Designing a nanobody against an Anaeromyxobacter response regulator receiver protein

The target, a response regulator receiver protein from Anaeromyxobacter: MALTPVHVLPLTSTSRPRASREPCCVLVIEDDPDIREALAEALGYEGYDVLLAENGQEGLDVLREHSRPHVILLDLLMPVMSGWQFRQEQLADPALAGIPVVVVSASPPGDARPDRYLPKPFSIDDLLCAVAELSEPLRQRC

The starting nanobody (VHH): QVQLVESGGGLVQPGRSLRLSCAASGYSISRFRVAWYRQAPGKQRELVASISNGGSADYADSVKGRFTISRDNGKNTVYLQMNSLKPEDTAVYYCNVNARSYWGQGTQVTVSS

Co-folded model of the target and the binder:
């Protein structure tokens, strides 16, 4: 991201293989503080880097302030800016539109057009599988 | 009980440096992103820097090139090295573990000529 420095290891002229050192990053947009904390904890234990937002507008702010996440978890019913409004803004922005979205909601996704939909209540295992499939497409399916 | 304790603030002249520490107890921060925020009187709290569980850092534009965030998971601690301080950096600085609603008490940084 041009707005934040990314520190990477210097490349050398050796033939030593480079291992990926960056965990996949997940942005969680969820207004319920208990659900938000539980998701962050579950994803953190799986090794993901986690960014948090309490509503759609904060989600957009996070996307402007941080390196692009690999997957967005998006609740739809939120104050300030709903998940449908967030998705509309995301899809209208070519820099953001390609980020996969898992909608996690009690409401059907409708015009949000997610890459995956997990109705509430959902199992943590189903969530982790959806995140893994979208963040690392060559990774073995759970 | 989870605690975050910020330290290292103080009064310094412009152009000088400070190093802030955020020590966590009761909770391991090694798996989580940790961030430094700051709040000047009458202003909204703003993100200054954050560091991922993998060590990747992000910075606000206003501090890019001057501040460095780092972590020492063995000491359960995150640091903010603040170089070339400006009066505009005057604020209370807080750390936050991204997965929790916990904030420390803050540490005051005052940059005054």
């Amino acid at each position: 991201m041009a707005l934040t420095p990314v520190h990477v290891l210097p490349l050398t002229s050796t033939s030593r293989p480079r291992a990926s050192r960056e965990p996949c990053c997940v942005l969680v947009i969820e207004d319920d503080p208990d659900i938000r904390e539980a998701l962050a904890e579950a994803l953190g234990y799986e090794g993901y880097d986690v960014l948090l937002a309490e509503n759609g507008q904060e989600g957009l702010d996070v996307l402007r302030e941080h390196s692009r996440p690999h997957v967005i978890l998006l609740d739809l019913l939120m104050p300030v800016m709903s998940g449908w409004q967030f998705r509309q803004e995301q899809l209208a922005d070519p820099a953001l539109a390609g980020i996969p979205v898992v909608v996690v909601s009690a409401s059907p996704p409708g015009d949000a057009r997610p890459d995956r939909y997990l109705p509430k209540p959902f199992s943590i295992d189903d969530l982790l599988c959806a995140v893994a499939e979208l963040s690392e497409p060559l990774r073995q399916r759970c | 009980q989870v605690q975050l304790v910020e330290s290292g603030g103080g009064l310094v002249q412009p152009g000088r440096s400070l190093r802030l520490s955020c020590a966590a107890s009761g909770y391991s921060i090694s798996r989580f992103r940790v961030a430094w925020y700051r709040q000047a009187p009458g202003k909204q709290r703003e993100l200054v820097a954050s560091i991922s569980n993998g060590g990747s850092a992000d910075y606000a534009d206003s501090v890019k090139g001057r501040f460095t965030i780092s972590r020492d998971n063995g000491k359960n601690t995150v640091y903010l090295q603040m170089n070339s301080l400006k009066p505009e950096d005057t604020a209370v600085y807080y750390c936050n573990v991204n997965a929790r609603s916990y904030w420390g008490q803050g540490t005051q940084v005052t940059v005054s000529s």

The site spans the target's helix residues Glu41, Gly44 and Tyr45, strand residues Asp49 and Leu51, and loops bearing Glu22 and His66. The binder's CDR1 lies against the helix and strand, while CDR2 meets the strand and loops. Numbering is sequential along each chain, not by an antibody scheme. All structures and binding effects here are computed, not measured.

What happens with G54I in the binder's CDR2?

Result: Predicted affinity decreases sharply. Gly54 only grazes the target's Arg21 and Pro23, and with isoleucine the binder has no reliable placement. There may be too little room for a branched side chain.

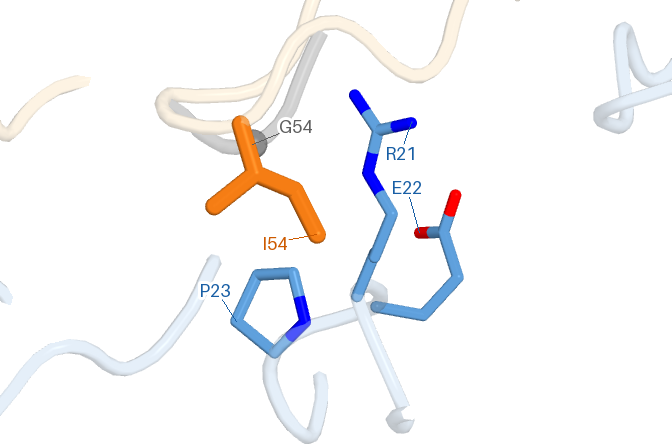
G54I overlaid on the earlier pose, with the old residue gray, the new one orange and target Arg21, Glu22 and Pro23 blue. These views use one predicted model apiece and draw its polar contacts as dashes; a bond that most other predictions lack is treated as absent in the text.

How does S52N, in the same loop, fare?

Result: This candidate is a better predicted binder and becomes the best design so far. Ser52 rests against the target's Asp49; asparagine keeps that contact and adds a hydrogen bond, probably because its amide reaches farther than a hydroxyl.

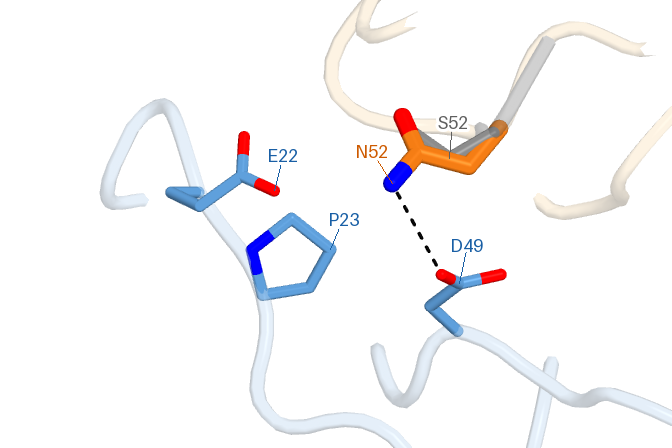
S52N beside target Glu22, Pro23 and Asp49.

What does F32L do in CDR1?

Result: It is strongly disfavored by the calculation and is dropped. Phe32 lies against Glu41 and Gly44 of the target helix, whereas leucine yields no dependable pose. A flat ring may cover the surface at that glycine better.

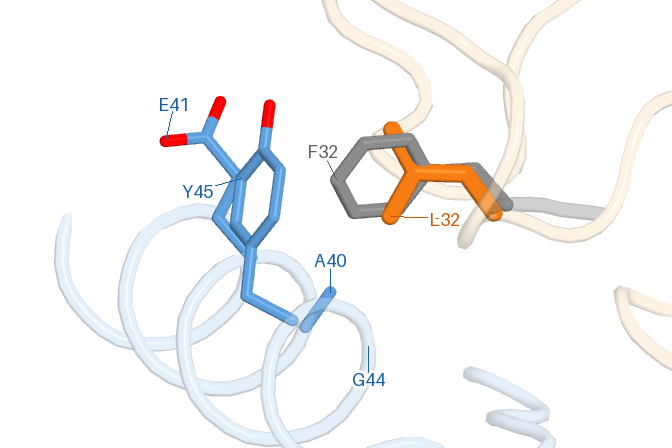
F32L with target Ala40, Glu41, Gly44 and Tyr45.

And G54V in CDR2?

Result: The candidate is expected to be a much weaker binder, so glycine stays. Valine presses on the target's Pro23, but the binder's Asn52 loses its hydrogen bond to Asp49, suggesting that added bulk disturbs the loop.

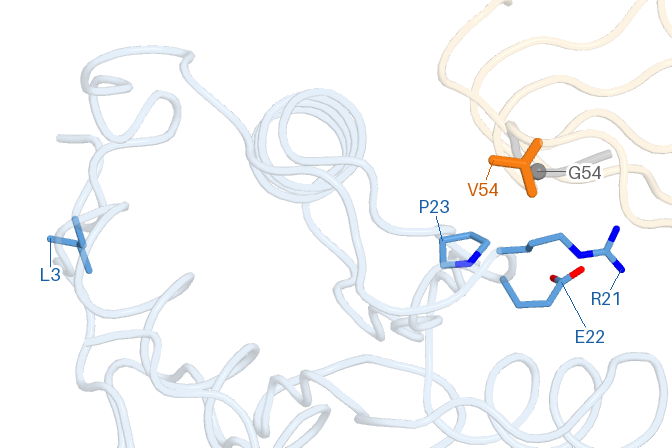
G54V near target Arg21, Glu22 and Pro23.

What comes of N98V+A99H in CDR3?

Result: Predicted affinity increases, and both changes are carried forward. Position 98 remains at the fringe of the target's Val50 and Leu52 and loses a faint contact with Ala40. Ala99 leans on target Leu52, while His99 instead meets Ala40 and Glu41, hydrogen bonding to the latter. That bond plausibly helps, but neither change is tested alone.

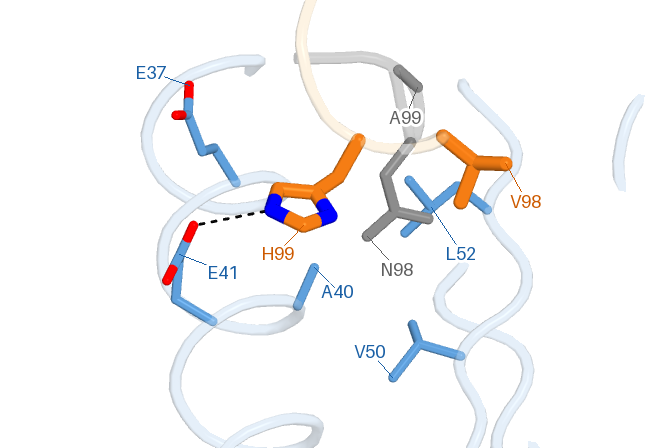
N98V+A99H with target Glu37, Ala40, Glu41, Val50 and Leu52.

How about F32S+G54E, across CDR1 and CDR2?

Result: This is a far poorer predicted binder and is set aside. Phe32 covers the target's Glu41 and Gly44, and Gly54 skims Pro23, but the candidate cannot be placed with confidence. Losing the ring, crowding the loop or adding an acid to an acidic site could each contribute.

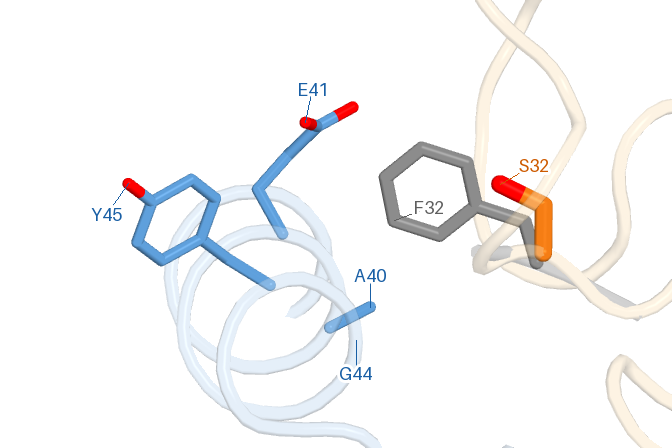
F32S overlaid on the earlier pose, near target Glu41, Gly44 and Tyr45.

What is the effect of R100K in CDR3?

Result: The candidate is predicted to bind more tightly and is now the best design so far. Arg100 hardly reaches the target's Glu37, whereas lysine lies against it and forms salt bridges with both Glu37 and Glu41. The charge is the same, so the gain probably comes from fit.

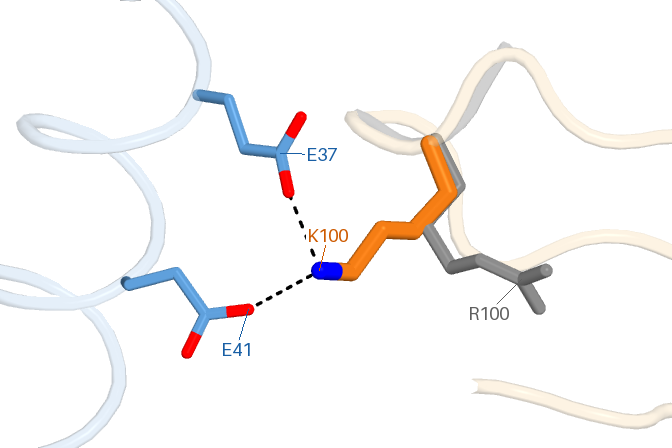
R100K with target Glu37 and Glu41.

Where does S56H in CDR2 lead?

Result: Predicted affinity decreases, and serine is retained. Its hydrogen bond to the target's Glu22 gives way to simple packing by histidine. The pose also shifts, and the binder's Asp58 loses its hydrogen bond to target His66, so the ring may be too bulky here.

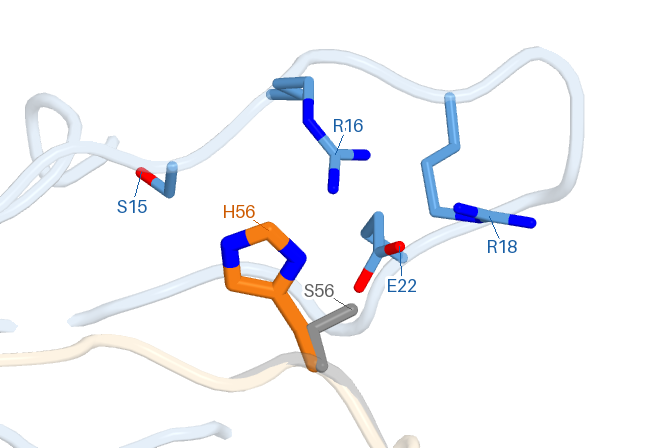
S56H with the old binder overlaid on the new pose, near target Ser15, Arg16, Arg18 and Glu22.

What about R33I+H99A, in CDR1 and CDR3?

Result: The calculation heavily disfavors the pair, and neither change is kept. Arg33 forms a salt bridge with the target's Asp49 and rests on Leu51; His99 touches Glu37 and Ala40 and hydrogen bonds to Glu41. Their nonpolar replacements cannot make those polar bonds, and no trustworthy pose emerges, though each change's share is unknown.

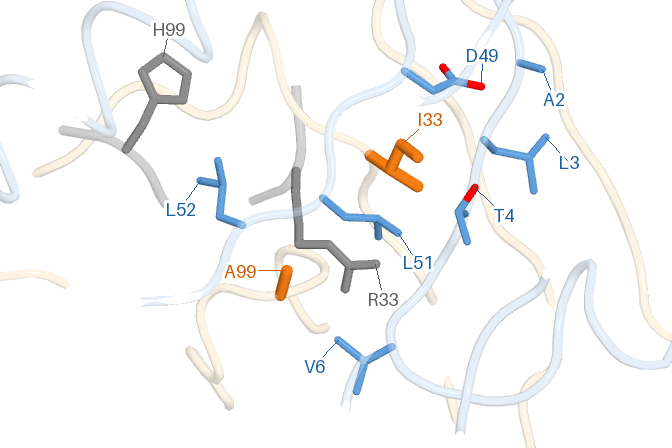
R33I+H99A with target residues including Asp49, Leu51 and Leu52.

How does D58N in CDR2 compare?

Result: Predicted affinity is essentially unchanged, so aspartate stays. Asparagine still sits against the target's His66 but loses the hydrogen bond to it, which suggests that this bond contributes little.

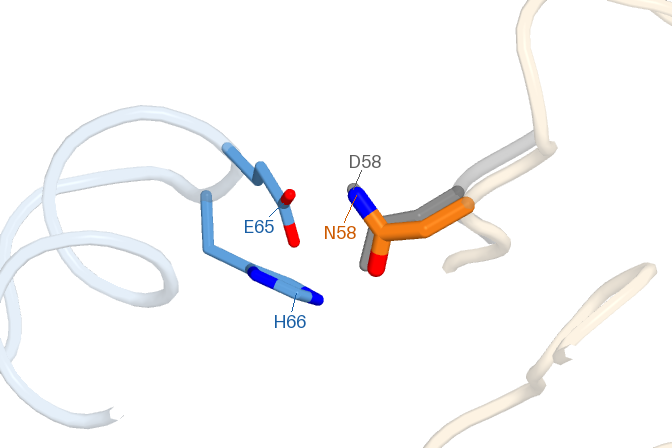
D58N beside target Glu65 and His66.

What follows from N52Y+G54D, both in CDR2?

Result: The candidate is predicted to bind far more weakly and is discarded. In the best design so far, Asn52 hydrogen bonds to the target's Glu22 as well as Asp49, and Gly54 brushes Pro23. With the changes, the binding position is uncertain. Tyrosine may be too large, and aspartate may crowd the loop or repel nearby acids.

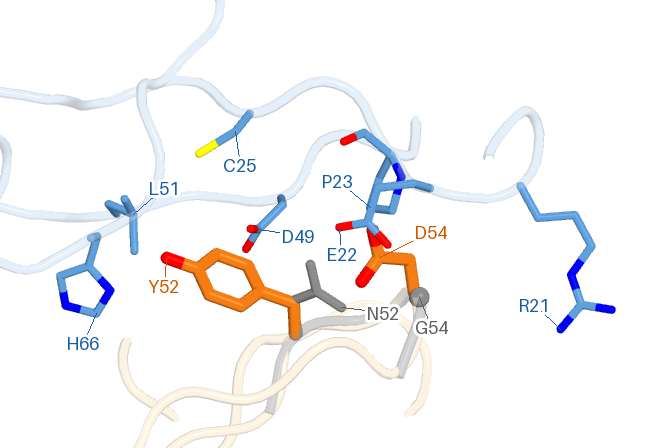
N52Y+G54D overlaid on the earlier pose, near target Glu22, Pro23 and Asp49.

What does K100G do in CDR3?

Result: Predicted affinity decreases steeply, so lysine remains. Glycine has no side chain to bridge the target's Glu37 and Glu41, and may also loosen the loop. No convincing pose is found.

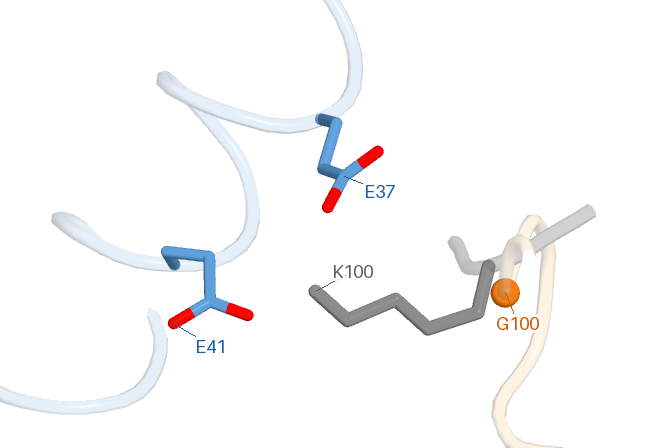
K100G overlaid on the earlier pose, with target Glu37 and Glu41.

How does R33Q+D58A, spanning CDR1 and CDR2, turn out?

Result: It is a much poorer predicted binder, with no settled pose, and is not adopted. Glutamine lacks the charge that pairs with the target's Asp49, and alanine cannot hydrogen bond to His66. Since D58N is tolerated, losing Arg33 is the likelier cause, although alanine may also sacrifice packing.

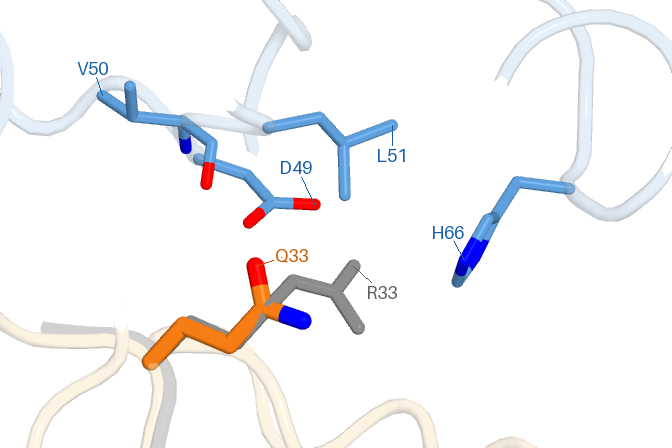
R33Q overlaid on the earlier pose, near target Asp49, Leu51 and His66.

And R31Y in CDR1?

Result: A far weaker binder is expected, and arginine is kept. Arg31 lies along the target's Gly44 and Tyr45 and hydrogen bonds to the Tyr45 backbone. The tyrosine candidate cannot be positioned reliably, perhaps because a rigid ring cannot mimic that flexible reach.

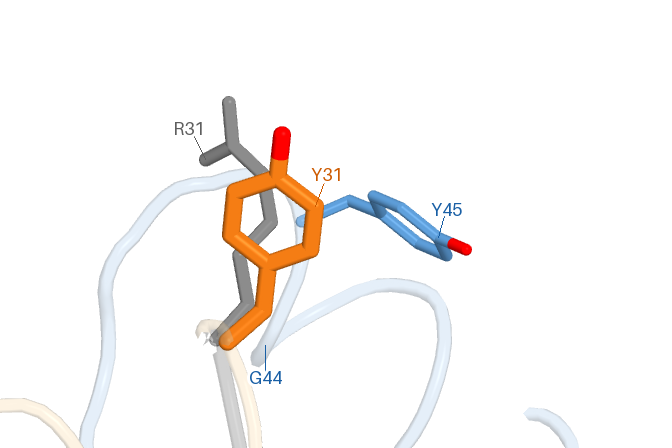
R31Y overlaid on the earlier pose, with target Gly44 and Tyr45.

What happens with N52S in CDR2?

Result: The return to serine is disfavored by the calculation, so asparagine stays. Serine still touches the target's Asp49 but lacks the hydrogen bonds to it and to Glu22. The binder's Asn53 also loses its packing against target Pro23. The longer amide again appears to suit this spot.

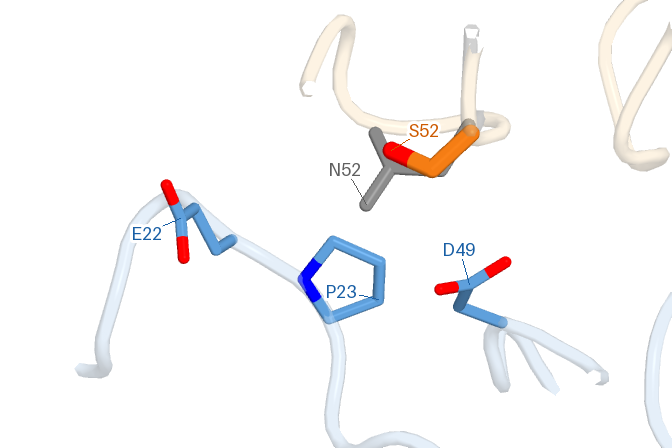
N52S beside target Glu22, Pro23 and Asp49.

The best design overall carries S52N+N98V+A99H+R100K: QVQLVESGGGLVQPGRSLRLSCAASGYSISRFRVAWYRQAPGKQRELVASINNGGSADYADSVKGRFTISRDNGKNTVYLQMNSLKPEDTAVYYCNVVHKSYWGQGTQVTVSS

It is a far better predicted binder than the starting nanobody, with moderate confidence in its modelled interface.

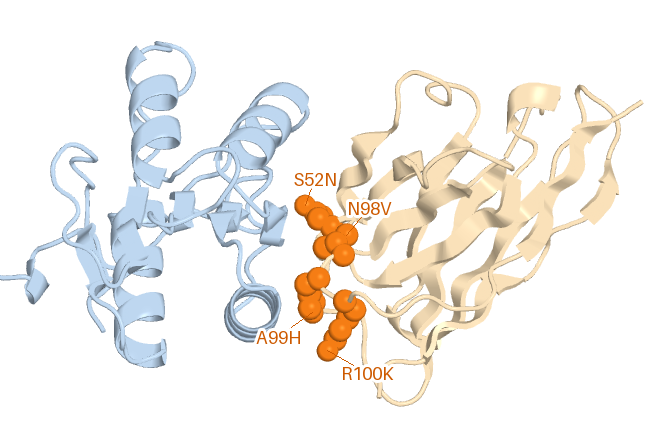
The final complex, with the target pale blue, the binder pale orange and side chains that differ from the start as orange spheres.

What does this target want from a binder?

The predictions favor well-placed positive charges and hydrogen bond donors facing its acids. At the target helix, the binder's Lys100 pairs with Glu37 and Glu41, while His99 and Tyr27 hydrogen bond to Glu41. Binder Phe32 supplies an aromatic face, and Arg31 reaches the target's Tyr45 backbone. At the strand, binder Arg33 pairs with Asp49. CDR2 contributes compact polar side chains: Asn52 for target Asp49 and Glu22, Ser56 for Glu22, and Asn53 for the backbone of Gly47 and Tyr48. Binder position 58 accepts aspartate or asparagine.

The predictions also favor keeping glycine at 54, and avoiding rings at 31 and 56, a smaller replacement for Phe32, and loss of the positive charge at 100 or, probably, at 33.